A phenylalanine on a β-strand marks this site on the carbonic anhydrase of Candidatus Woykebacteria, beside a helix that mixes lysines with hydrophobic side chains. The binder is a 70-residue minibinder that meets this surface with two helices. All structures and binding effects described here are predictions, and none of the binders has been made or tested.

Target sequence: MLSAHPCKALVISCIDYRFVTKVRDFILNRGLDGSYDLITVPGASLNLETIMDNIDTSIRLHNPSDIYIFDHEDCGAYGKNDSEKTHFGNLKKAKIMLSEKYSDKFIQTYISYFGEVKELL

Starting binder sequence: NLKYARRRLKEHKRDLKQAVKEYRALDAIDDDDDDDGEKELKRMLKKFIKSLKKIIKAAKKKVKRLEAQQ

In the starting design, which is the first running best, helix 1 lies across the target's Phe106 and Leu121 and pairs acidic side chains with its Lys92 and Lys95. Helix 2 covers the target's Ile96 with Met44, Leu45 and Phe48.

The first mutant, K47N on helix 2, leaves computed binding about where it was. The binder's Lys47 lies against the target's Glu100 and forms a salt bridge with it, whereas the shorter, neutral asparagine only grazes that residue. This ion pair appears to add little, and the starting design remains the running best.

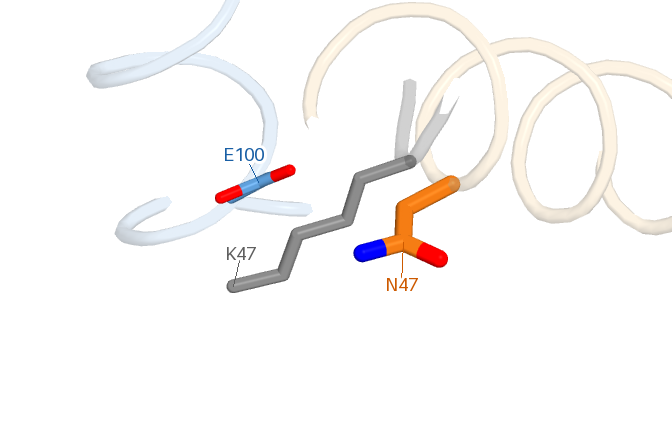
K47N beside the target's Glu100, with the old side chain in gray, the new one in orange and the target in blue. Only one of the repeated predictions is pictured each time, with dashes for its possible hydrogen bonds; the discussion ignores those that don't recur across predictions.

With D35E in the loop and M44Y on helix 2, the modelled interaction gets far weaker. Beforehand, the binder's Asp35 hardly reaches the target's Lys85, while Met44 rests on the target's Lys93 and Ile96. The mutant cannot be placed reliably on the target, so there are no new contacts to interpret. The pair alone does not show which mutation is responsible, and both are dropped.

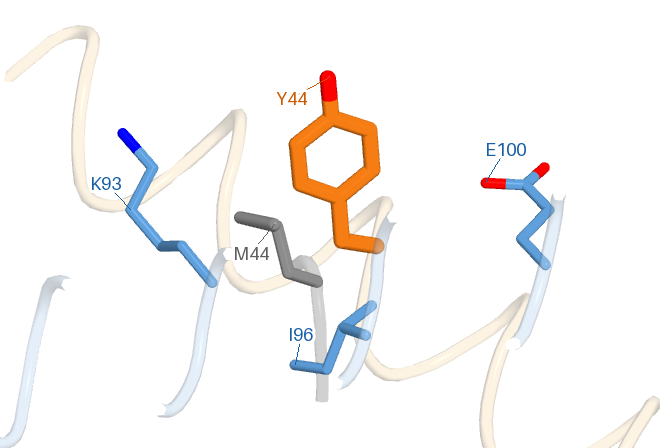
M44Y with the target's Lys93, Ile96 and Glu100.

E22D, on helix 1, outperforms the running best in silico and is carried forward. Either acid packs against the target's Lys92 and pairs with its charge, but aspartate is shorter by a methylene group. Elsewhere, the target's Lys93 gains a hydrogen bond from the binder's Gly37 backbone and packing from Leu41, while the binder's Asp15 loses its packing with Phe106. The shorter side chain may let helix 2 settle closer to the target.

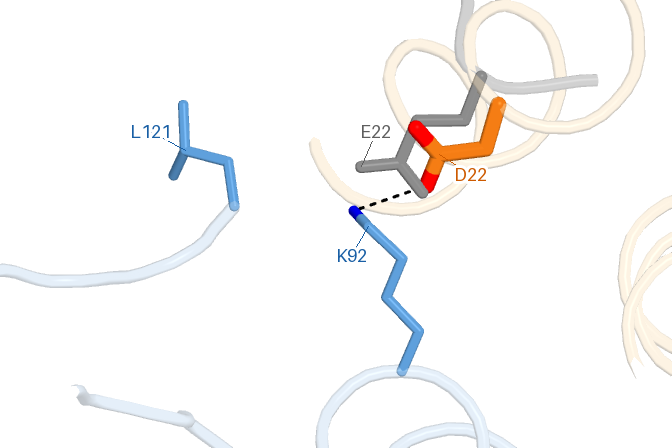
E22D with the target's Lys92 and Leu121.

D15G comes out behind in the prediction and is not kept. The binder's Asp15 forms a salt bridge with the target's Lys95, whereas glycine makes no lasting contact, and the hydrogen bond from Gly37 to the target's Lys93 also disappears. The missing ion pair is a likely cause, though glycine's flexibility could also loosen helix 1.

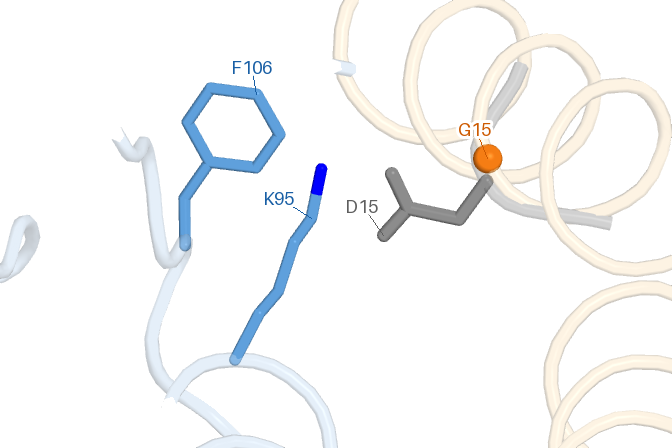
D15G with the target's Lys95 and Phe106.

The R14K mutant is roughly level with the running best in silico. Arg14 on helix 1 bridges to the target's Glu119, while lysine keeps the charge but only brushes Glu119 and Leu121. A firm salt bridge seems dispensable here, and the running best stays as it is.

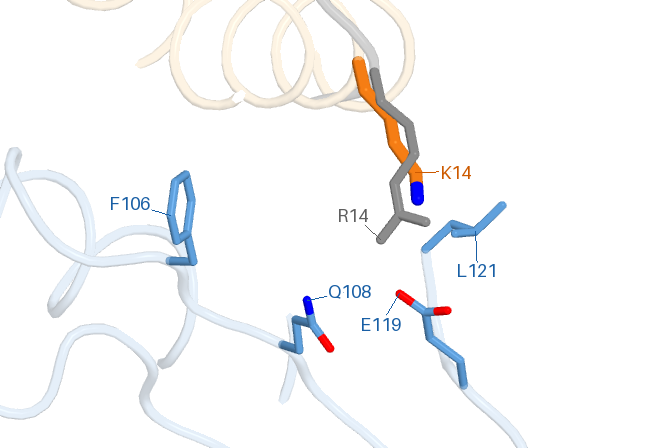
R14K among the target's Phe106, Gln108, Glu119 and Leu121.

When M44Y is made alone, computed binding goes down. Tyrosine lies on the target's Lys93 and Ile96 just as methionine does, but the binder's Gly37 and Leu41 lose their contacts with Lys93. A rigid ring may hold this end of helix 2 away from a surface to which flexible methionine can adapt. Met44 stays.

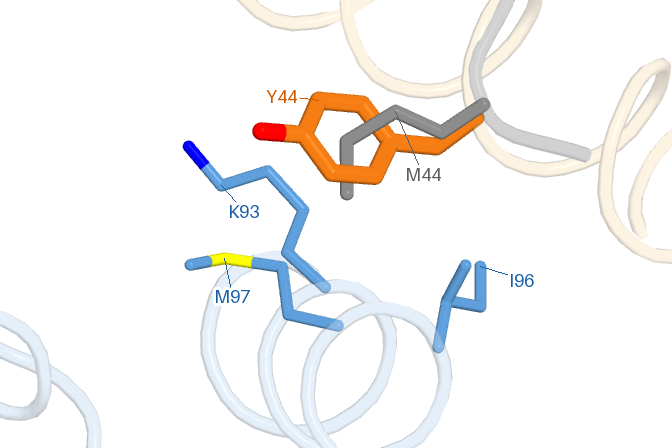
M44Y with the target's Lys93, Ile96 and Met97.

The double mutant D15T and D22E underperforms in silico by a wide margin and is set aside. Threonine replaces the salt bridge to the target's Lys95 with glancing contacts to Lys95, Phe106 and Leu121. Glu22 still pairs with the target's Lys92 but no longer packs against it, and the binder's Gly37 and Leu41 again release Lys93. Both mutations probably contribute, since one removes the acid at position 15 and the other reverses an earlier gain.

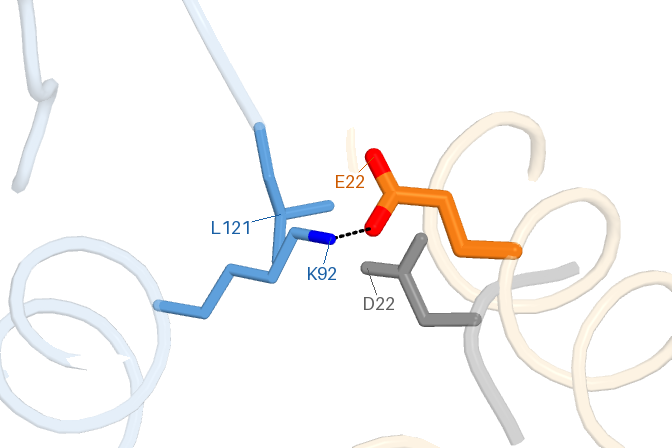
D22E with the target's Lys92 and Leu121.

Combining D22L with E38D makes the modelled interaction much weaker, and neither is retained. Leucine still lies against the target's Lys92 but cannot pair with its charge, whereas Asp38 on helix 2 preserves the salt bridge of Glu38 to the target's Lys85. The binder's Asp15 regains packing on Phe106, but Gly37 loses its hydrogen bond and Arg7 approaches the target's like-charged Arg30. Losing the acid at position 22 is the likelier cause, although this mutant does not isolate it.

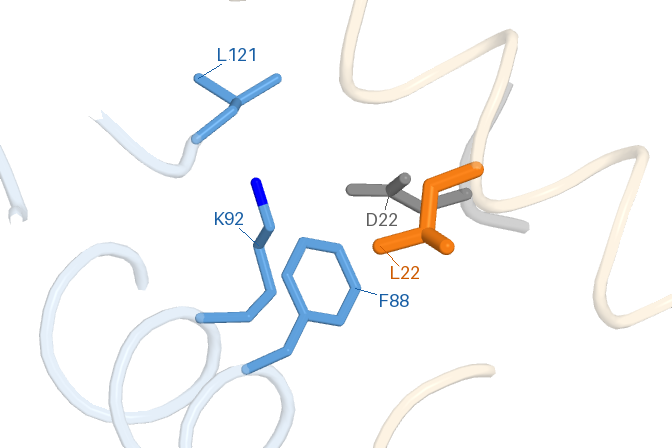
D22L with the target's Phe88, Lys92 and Leu121.

E38Q makes no appreciable difference to computed binding. Glutamine gives up the salt bridge to the target's Lys85 but rests against that side chain, which suggests that the charge at binder position 38 is optional. The running best keeps Glu38.

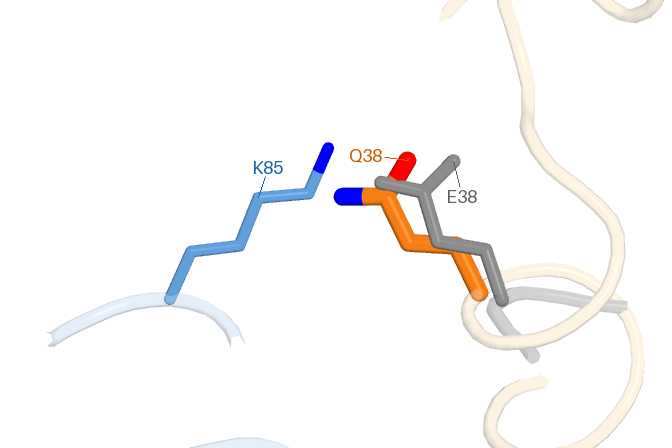
E38Q next to the target's Lys85.

R8Q, on helix 1, comes out ahead in the prediction and becomes the running best. By this stage the binder's Arg8 only skims the target's Ser103 and Asp104, whereas glutamine packs against Phe106. The binder's Tyr4 and Arg7 join it on that ring, and Tyr4 gains a hydrogen bond to the backbone of Asp104. Removing a long, poorly engaged side chain may let the start of the helix close around the phenylalanine.

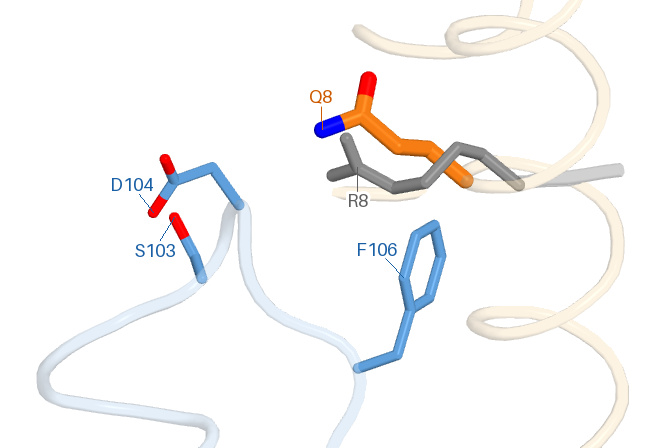
R8Q with the target's Ser103, Asp104 and Phe106.

Computed binding goes down sharply with R7Y, so Arg7 is retained. This arginine both pairs with the target's Asp66 and lies on Phe106, while tyrosine makes only faint contact with Phe106 and Gln108. The binder's Tyr4 loses its hydrogen bond and Glu40 its packing on Lys93, and new contacts with the target's Ser65 and Leu121 do not compensate. Arginine probably suits this spot because it can serve an acid and an aromatic ring at once.

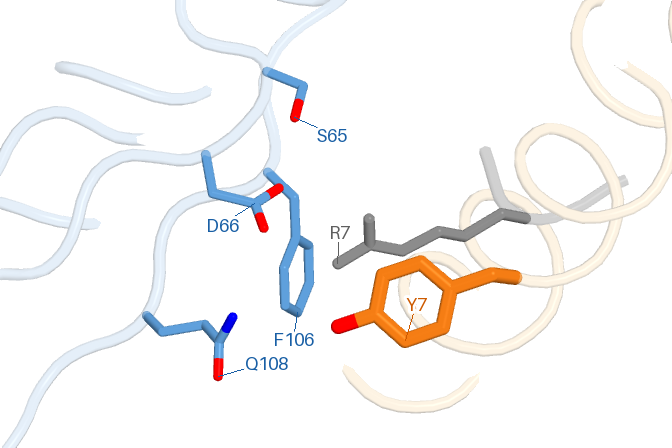
R7Y among the target's Ser65, Asp66, Phe106 and Gln108.

Y4F leaves the modelled interaction essentially unchanged. Without the hydroxyl, binder residue 4 cannot hydrogen-bond to the backbone of the target's Asp104, but its ring still sits on Phe106. That bond therefore seems to matter little in itself. Tyr4 remains in the running best.

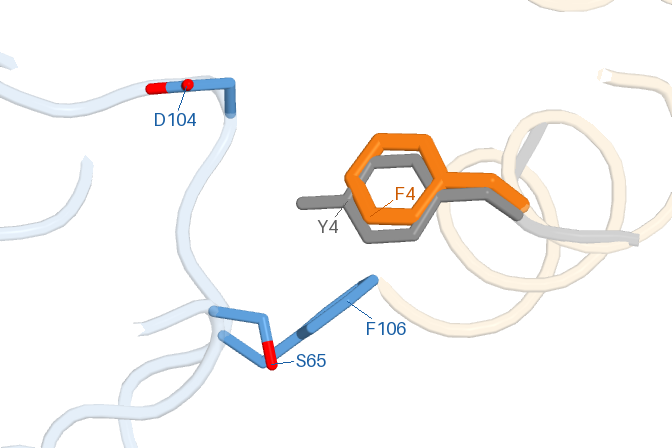
Y4F with the target's Ser65, Asp104 and Phe106.

The Q18V mutant finishes about even in the prediction and is not carried forward. Glutamine and valine at this helix 1 position both lean on the target's Leu121. The contact apparently needs only a modest amount of side-chain surface, which either residue can supply.

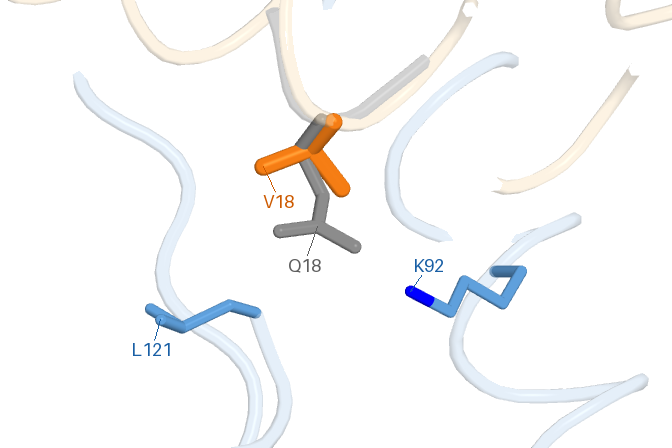
Q18V with the target's Lys92 and Leu121.

Together, R7W and S51N come out far behind in the prediction, and both are discarded. Tryptophan packs against the target's Phe106 and Gln108 but forfeits the salt bridge to Asp66, while neither serine nor asparagine at binder position 51 holds a stable contact. The binder's Tyr4 leaves Asp104 and Phe106 for Asp66, His12 meets Phe106, Glu11 nears the target's like-charged Glu119, and Asp35 loses a salt bridge to Lys85. Given the result for R7Y, removing the arginine is the more plausible cause.

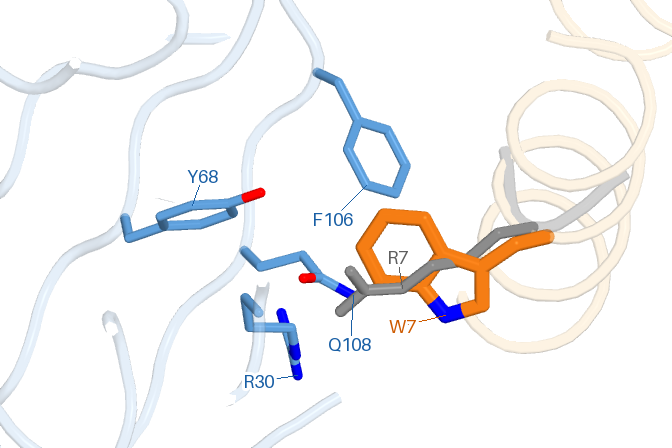
R7W with the target's Arg30, Tyr68, Phe106 and Gln108, the old binder laid onto the new pose.

With Q8L and I55R, the modelled interaction gets stronger, and both mutations enter the running best. Leu8 keeps the packing of glutamine on the target's Phe106 and extends it to Asp104. On helix 2, Ile55 scarcely reaches the target's Ser103, whereas Arg55 lies against it, hydrogen-bonds to the side chain and backbone of Ser99, and pairs with Glu100. The binder's Glu11 also gains a salt bridge to Lys95, and Ser51 a hydrogen bond to Glu100. Hydrophobic cover for the ring and the new polar network could each help, but their shares cannot be separated.

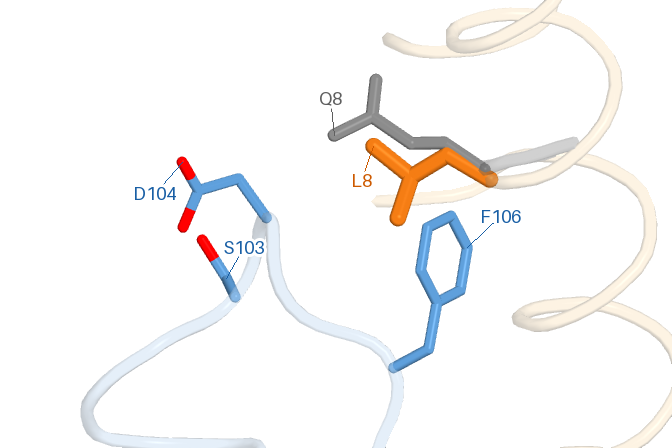
Q8L with the target's Ser103, Asp104 and Phe106.

The mutant carrying R14T and D22R heavily underperforms in silico and is not adopted. In the running best, Arg14 has only marginal contact with the target's Glu119, while Asp22 packs and pairs with Lys92. No dependable pose emerges for the mutant, so its contacts cannot explain the result. Repulsion between Arg22 and the target's lysine is a reasonable guess, though an effect of Thr14 is not excluded.

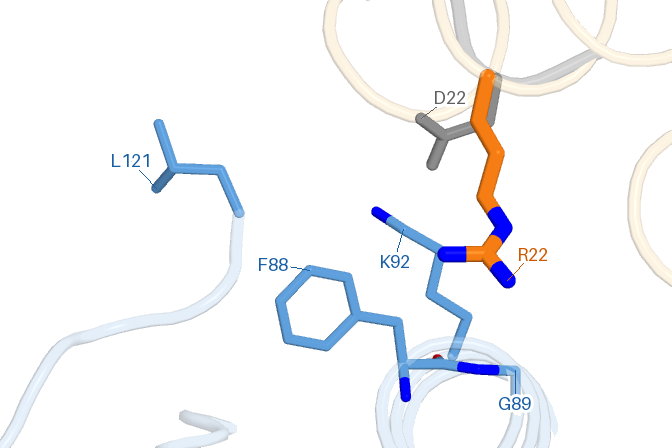
D22R with the target's Phe88, Gly89, Lys92 and Leu121, the mutant laid onto the earlier design's pose.

Computed binding holds about steady with E11S. Serine loses the salt bridge that the binder's Glu11 makes to the target's Lys95 but still lies against Phe106. The binder's Asp15, which also pairs with Lys95, may make this acid redundant. Glu11 stays.

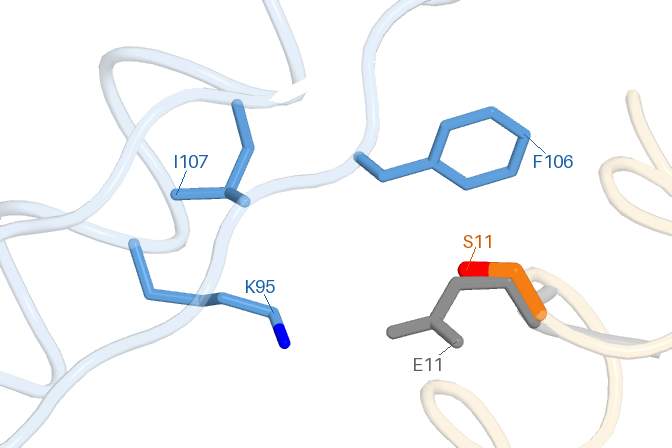
E11S with the target's Lys95, Phe106 and Ile107.

The best design overall carries R8L (by way of glutamine), E22D and I55R. It comes out far ahead of the start in the prediction, with a confidently modelled interface.

Final binder sequence: NLKYARRLLKEHKRDLKQAVKDYRALDAIDDDDDDDGEKELKRMLKKFIKSLKKRIKAAKKKVKRLEAQQ

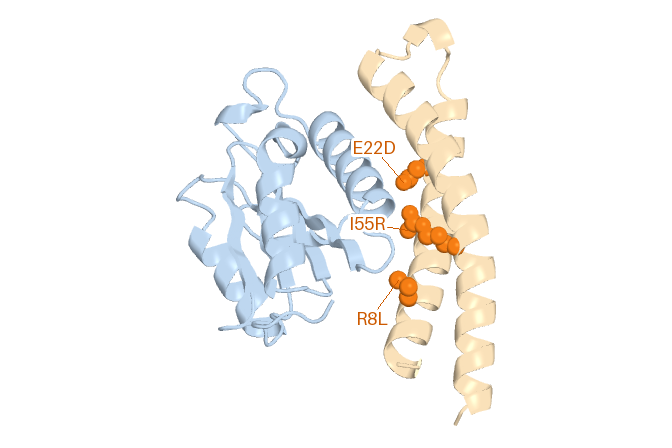
The whole final complex, with the target in pale blue, the binder in pale orange and the side chains that differ from the start as orange spheres.

The predictions favor a binder that surrounds the target's Phe106 with an aromatic ring at position 4, an arginine at 7 that also reaches Asp66, and an uncharged residue such as leucine or glutamine at 8. Further along helix 1, they favor aspartates at 15 and 22, facing the target's Lys95 and Lys92. On helix 2, the preferred design covers the target's Ile96 with flexible Met44 alongside Leu45 and Phe48, the latter two never varied. Arg55, assessed only together with Leu8, engages the target's Ser99 and Glu100.

The salt bridges from binder positions 11, 14, 38 and 47 each appear dispensable, and position 18 accepts glutamine or valine. The predictions disfavor an aromatic residue in place of Arg7, tyrosine at 44, loss of the acid at 15 and the longer glutamate at 22. On the evidence of double mutants, they also disfavor a hydrophobic or positive side chain at 22.